Client: I have a nanobody design against a DUF2513 domain-containing protein from Bacillota. How does it sit on the target?

Target sequence: MKLNPDCIRDILLAVEENTGYRKELQISRALPLPEQLQKYDFETVAYHAKQCIMAGLLVKGHPFLRVEIPIADLTPAGHDFLANIRADTNWNRVKQKAKSVGSESLSILIQIASQVITSMLTQLHGF

Starting nanobody: QVQLVESGGGSVQAGGSLRLSCVASGDTSSIIVYGWFRQAPGKEREGVAALRVKDGSKYYADSVKGRFTVSLDNAKNTVYLQMNSLKPEDTALYYCAALAAPRGPSGSFILLMYWGQGTQVTVSA

Co-folded model of the target and the binder:
Amino acid sequence: MKLNPDCIRDILLAVEENTGYRKELQISRALPLPEQLQKYDFETVAYHAKQCIMAGLLVKGHPFLRVEIPIADLTPAGHDFLANIRADTNWNRVKQKAKSVGSESLSILIQIASQVITSMLTQLHGF
Amino acid sequence: QVQLVESGGGSVQAGGSLRLSCVASGDTSSIIVYGWFRQAPGKEREGVAALRVKDGSKYYADSVKGRFTVSLDNAKNTVYLQMNSLKPEDTALYYCAALAAPRGPSGSFILLMYWGQGTQVTVSA
Repeated sequence: MKLNPDCIRDILLAVEENTGYRKELQISRALPLPEQLQKYDFETVAYHAKQCIMAGLLVKGHPFLRVEIPIADLTPAGHDFLANIRADTNWNRVKQKAKSVGSESLSILIQIASQVITSMLTQLHGF
Repeated sequence: QVQLVESGGGSVQAGGSLRLSCVASGDTSSIIVYGWFRQAPGKEREGVAALRVKDGSKYYADSVKGRFTVSLDNAKNTVYLQMNSLKPEDTALYYCAALAAPRGPSGSFILLMYWGQGTQVTVSA
């Protein structure tokens, strides 16, 4: 499936909102998706959630019964990436830079997101 | 938010019985399934039993069928796990769990799992 960068950010936002101490998010084909994810079908969300887990952005949760996609938390790397892309202005810059280098892979988006924030901090260091 | 507090763990000899209790508080009206999980050292947390609030239907892992019984006192928001014919392999930290489907402001549902701190069950040969 082609990576949808906006689905990645929407998943990280949904996980941040719905996980915490002794609280996990359960994404199932049989039940409605979280509000942030209702614009996507289940297969799209499942694919992108698995990509986030494999990339070390999400902690795999504990399935209740036969839940397909249990998510326990964001990892520290997941929190860092989300912090860099939360604002639409930053996210749009990250996506534009990824397109200009001809790759919107998850690893490239993560790298560019850190670079955008580093560039902003470098500009402020002359203060 | 849902809070769960387990009690009733302890040590018993093989063949013995224990009854675990779990009191739910907070947004208990959003709870659709109660369950019990367990985690032995070095293992993943695994589902043991579940009870659907709507109709009282029950699920058990094959390893505990016929020995364990889940029940609910809905008036007290208390779920129980009766554990009979205990074996050393039942030794684990036991967690109460709740699957909740709260409504957001737009009327959408979110499927959330909560669990408690756990209660230790130790079964000696």

Consultant: Mostly through CDR3. Numbering each chain sequentially, nanobody L111, M113 and framework W115 form backbone hydrogen bonds with target Q26, E24 and R22, pairing along a target strand. Nanobody V33, F37, A50, Y59, A97, L99 and M113 gather around a hydrophobic target loop bearing F64 and L65. Nanobody S106 and S108 hydrogen-bond to target E35 and Q38. All structures and binding effects here are computed, and would need confirming by experiment.

Client: Taking that nanobody as the parent sequence, what does the variant L99V+Y114D do?

Consultant: Computed binding goes down sharply. In CDR3, L99 lies against target Q26 and F64, and Y114 against target K23. Aspartate might seem a good partner for lysine, but the variant has no reliable docked position. Both replacements remove nonpolar surface, and either could be responsible.

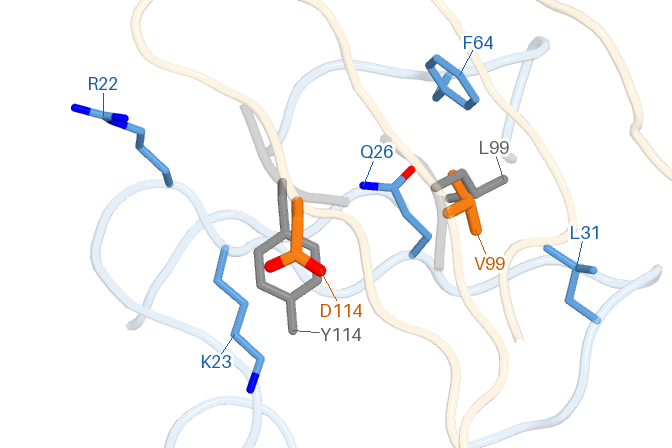
L99V+Y114D near target Q26, F64 and K23, with old side chains gray, new ones orange and target residues blue. Only one of the repeated predictions is pictured each time, with dashes for its possible hydrogen bonds; some don't hold up in repeat predictions, and the text doesn't count them.

Client: What about L112R?

Consultant: It brings a large drop in computed binding. This CDR3 leucine rests on target N18, K23 and L25, whereas with arginine the complex cannot be placed with confidence. A positive charge beside target K23 and the nonpolar L25 is a plausible cause.

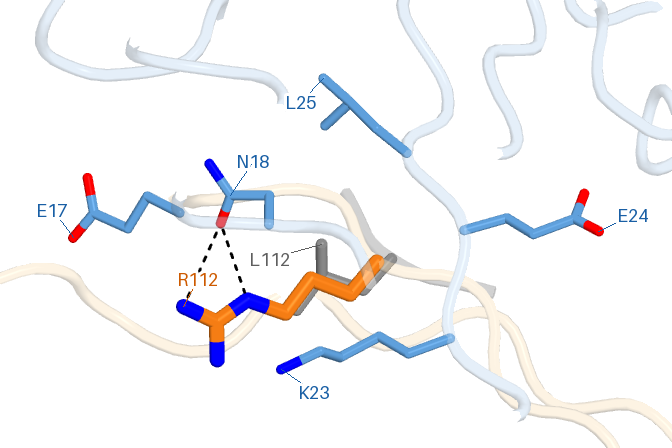
L112R beside target N18, K23 and L25.

Client: And Y59W+L112Y?

Consultant: Computed binding stays about level, so the parent sequence stands. Y112 gains a hydrogen bond to target N18 and still touches K23, but leaves L25. In CDR2, W59 loses the tyrosine's contact with target L65, and the bond from nanobody S106 to target E35 also goes. Gains and losses may cancel.

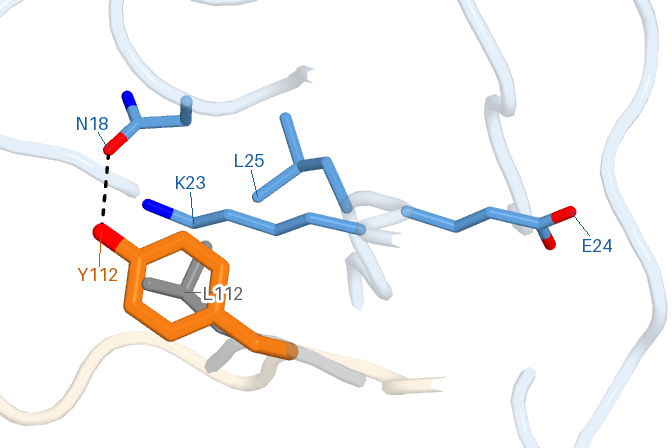
L112Y among target N18, K23 and L25.

Client: How does Y59V+L99V+M113L fare?

Consultant: Computed binding falls steeply. V59 no longer reaches target L65, and V99 keeps target F64 but loses Q26. In CDR3, L113 retains the methionine's contacts and adds target H62. Thinner coverage by the valines could explain the fall, though the effects cannot be separated.

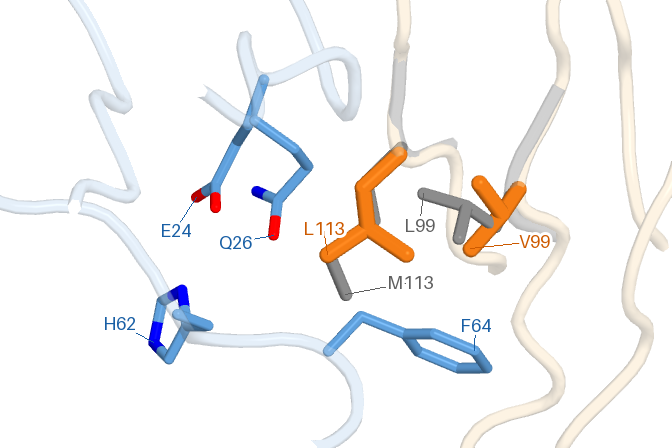
M113L and L99V around target E24, Q26, H62 and F64.

Client: What happens with G35M+M113Y?

Consultant: Computed binding goes far down, and no dependable arrangement emerges. G35 in CDR1 only grazes target F64, while M113 fits against target Q26 and F64. Enlarging both may crowd the space that the phenylalanine occupies.

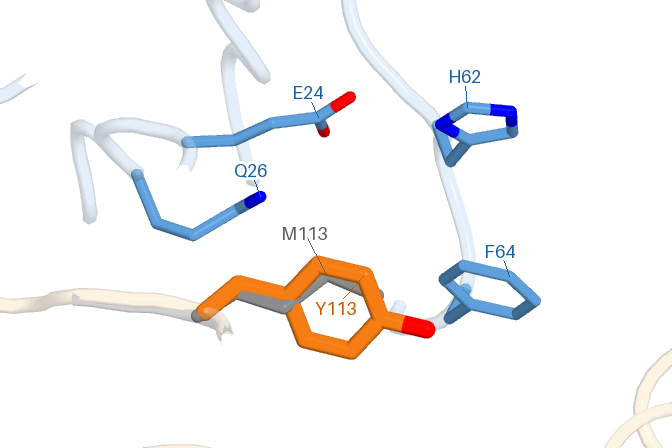
M113Y near target E24, Q26, H62 and F64.

Client: And V33F by itself?

Consultant: Computed binding goes up, and this variant becomes the parent sequence. Like valine, the CDR1 phenylalanine meets target F64 and L65, but its broad ring probably covers them more fully. Nanobody A50 now reaches target F64 too. The gain comes even though nanobody S106 loses its bond to target E35 and L112 slips off target K23.

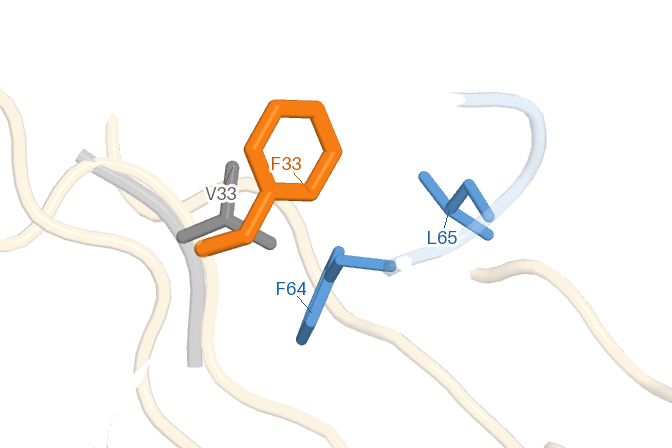
V33F against target F64 and L65.

Client: With F33 in place, what does L111V do?

Consultant: It takes computed binding down. This CDR3 position keeps its backbone bond to target Q26 and its contact with L31, but the side chain stops resting on Q26. Recovering the bond from nanobody S106 to target E35 does not compensate. Valine's branching close to the backbone may fit awkwardly here.

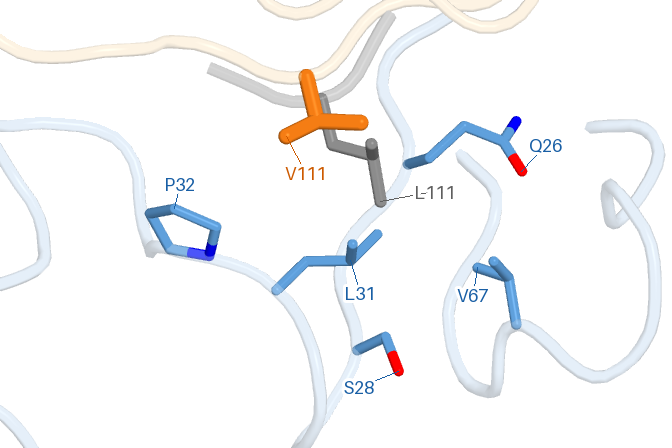
L111V beside target Q26 and L31.

Client: What about F33I+S108L?

Consultant: Computed binding drops a long way. I33 touches target F64 but not L65, and nanobody A50 loses F64. In CDR3, S108 only brushes target E35 and Q38 in this parent sequence, and leucine merely brushes Q38. Poorer coverage of the hydrophobic loop is a reasonable suspect, although S108L may contribute.

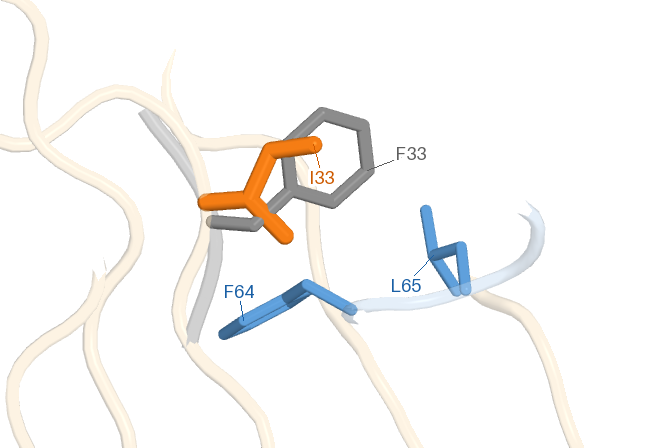
F33I next to target F64 and L65.

Client: And Y34L+L112Y+Y114D?

Consultant: The result is much lower computed binding. Position 34 in CDR1 hardly meets target F64 with either residue. Y112 trades target L25 for K23 and a hydrogen bond to N18. D114 only skims target R22 and K23, giving up the tyrosine's contact with the lysine. Y114D recurs from an earlier large drop, which makes it suspect without isolating it.

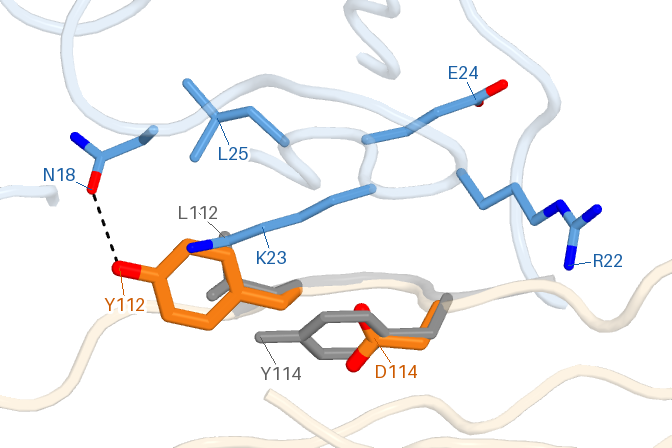
L112Y+Y114D along target N18, R22, K23 and L25.

Client: How does Y34W+L112T+Y114H compare?

Consultant: Computed binding is essentially unchanged, and the variant is not kept. W34 stays marginal to target F64. T112 exchanges target N18 and L25 for K23, while nanobody F109 picks up target P32. H114 still lies on target K23, suggesting that another ring can cover the lysine's hydrocarbon stem.

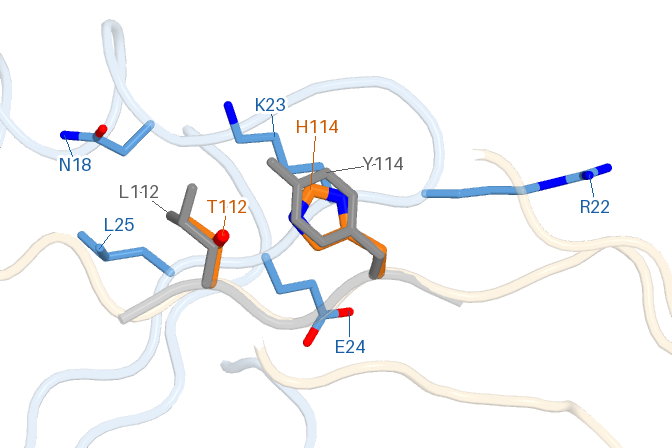
L112T+Y114H near target N18, K23 and L25.

Client: What does L99N do alone?

Consultant: Computed binding holds steady, so L99 remains. Asparagine keeps target F64 and loses Q26, while nanobody L112 regains target K23. Evidently this position need not be strictly hydrophobic. Asparagine branches at the same point as leucine, which may help it fit.

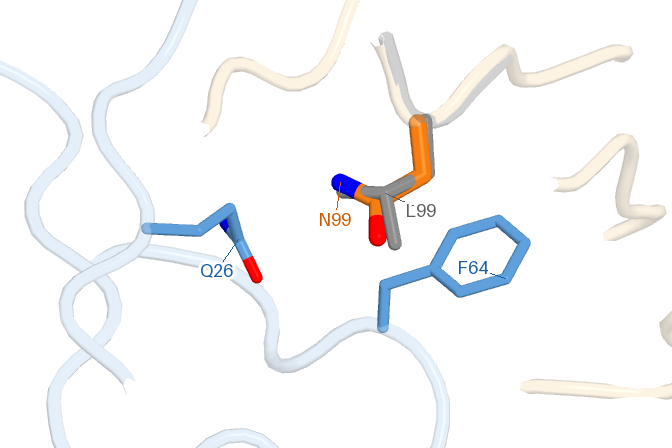
L99N by target Q26 and F64.

Client: And I110V+L111A?

Consultant: Up goes computed binding, and both replacements join the parent sequence. I110 scarcely meets target N18 and L25, whereas V110 settles on target P34. A111 keeps the backbone bond to target Q26 and the contact with L31, and nanobody F109 gains target P32. Smaller side chains may let CDR3 nestle against these prolines. A111 gives up side-chain contact with Q26 just as V111 does, so that loss alone is unlikely to explain the valine result.

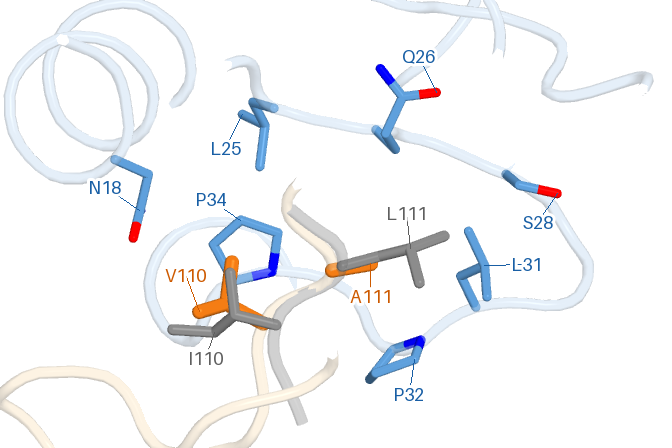
I110V+L111A near target Q26, L31, P32 and P34.

Client: What about L112Y alone in this parent sequence?

Consultant: There is no real change in computed binding, and leucine stays. Tyrosine again hydrogen-bonds to target N18 and touches K23 at the expense of L25. The new polar contact seems to be worth about as much as the hydrophobic one it displaces.

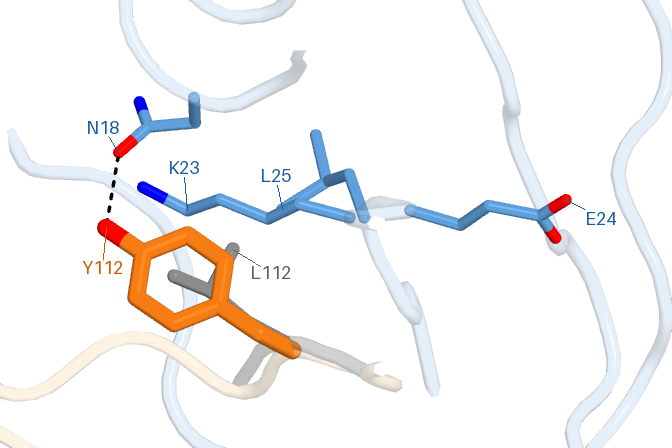
L112Y alongside target N18, K23 and L25.

Client: How about L99R+Y114L?

Consultant: Computed binding goes down. L99 now touches target Q26, L31 and F64, and arginine keeps only L31 and F64. L114 still contacts target K23. A charge among nonpolar neighbours could be costly, as could losing the ring at 114.

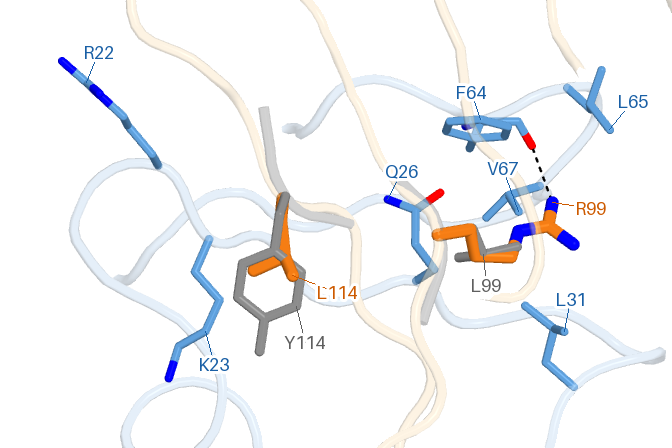
L99R+Y114L near target K23, Q26, L31 and F64.

Client: And S106H+V110M+M113H?

Consultant: Computed binding declines heavily. In CDR3, H106 touches target E35 without the hydrogen bond that serine makes in this parent sequence. M110 adds target N18 to P34, and H113 keeps the methionine's contacts while adding a hydrogen bond to the backbone of target H62. Nanobody A50, however, loses target F64. A polar ring at 113 may disturb that hydrophobic cluster, but the contacts do not settle the cause.

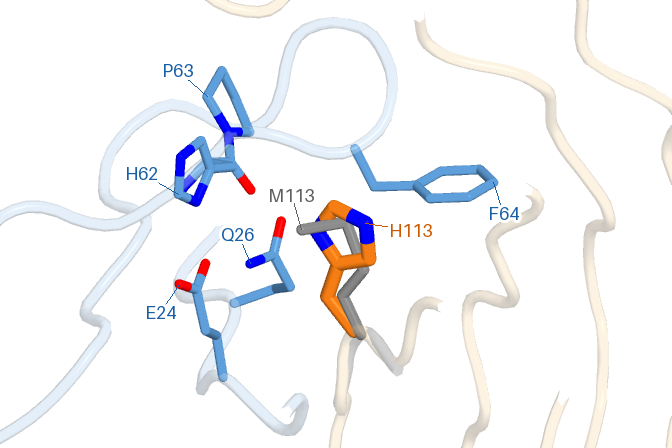
M113H among target E24, Q26, H62 and F64.

Client: What does P102V+F109L+M113I give?

Consultant: Higher computed binding, making it the new parent sequence. All are in CDR3. Position 102 has no lasting target contact before or after, and L109 meets target P32 as phenylalanine does. I113 keeps the backbone bond to target E24 and the contacts with Q26 and F64, while leaving H62 and leaning on E24. Isoleucine favors strand geometry and may steady the pairing, though the credit belongs to the combination.

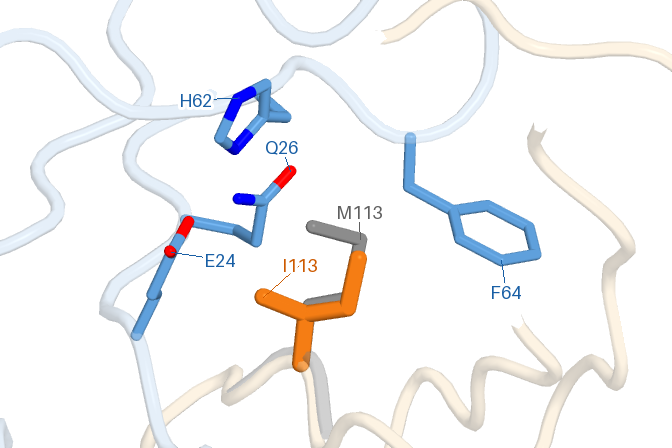
M113I beside target E24, Q26, H62 and F64.

Client: And L99I?

Consultant: Computed binding goes down by a wide margin. Isoleucine retains target Q26 and F64 but loses L31, and nanobody A50 loses target L65. New contacts from nanobody P105 to target E17, and a backbone hydrogen bond between nanobody S106 and target E35, do not make up for it. Since asparagine is tolerated in an earlier parent sequence, shape may matter more than hydrophobicity: isoleucine, like valine, branches right next to the backbone.

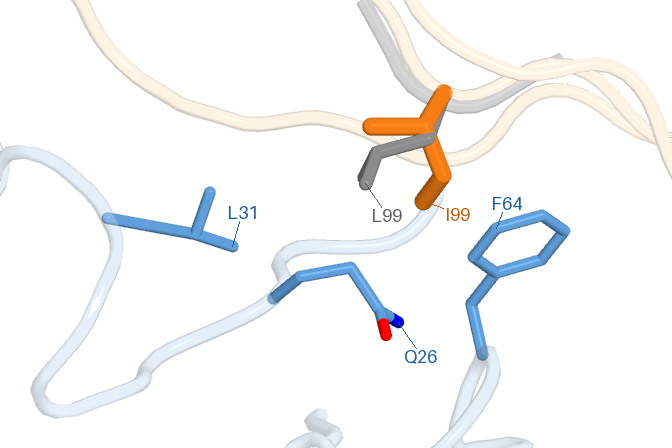
L99I near target Q26, L31 and F64.

Client: Which design comes out best overall?

Consultant: The one carrying V33F+P102V+F109L+I110V+L111A+M113I. Its computed binding is far above that of the start, and its interface is predicted with confidence.

Final nanobody: QVQLVESGGGSVQAGGSLRLSCVASGDTSSIIFYGWFRQAPGKEREGVAALRVKDGSKYYADSVKGRFTVSLDNAKNTVYLQMNSLKPEDTALYYCAALAAVRGPSGSLVALIYWGQGTQVTVSA

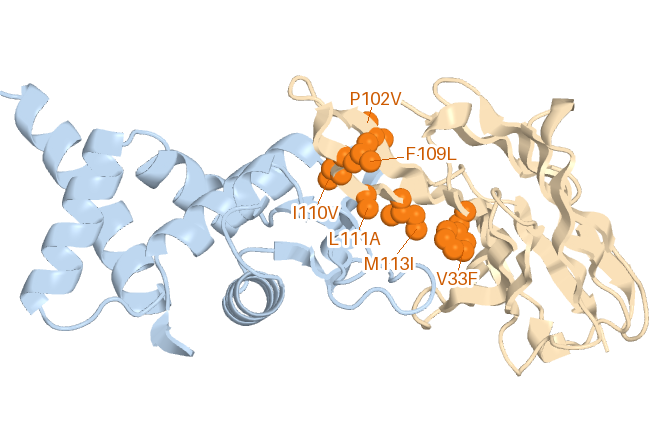
The final complex, with the target pale blue, the nanobody pale orange and side chains that differ from the start as orange spheres.

Client: So what does this target want from a binder?

Consultant: The predictions favor backbone pairing of nanobody 111, 113 and 115 with target Q26, E24 and R22, beside a hydrophobic cradle for target F64 and L65. That cradle uses an aromatic F33, supported by F37, A50, Y59, L99 and I113. Toward target L31, P32 and P34, they favor compact nonpolar side chains, with L109, V110 and A111 gaining only as parts of combinations. Nanobody 112 accepts leucine or tyrosine, 114 does best with a ring over target K23, and serines at 106 and 108 supply hydrogen bonds to target E35 and Q38.

They disfavor arginine at 112, isoleucine at 99 and valine at 111, each seen alone. With less certainty, they also argue against aspartate at 114, valine or arginine at 99, and bulk at 35 together with a ring at 113. An added hydrogen bond is not enough to raise computed binding here, where close nonpolar fit appears to matter more.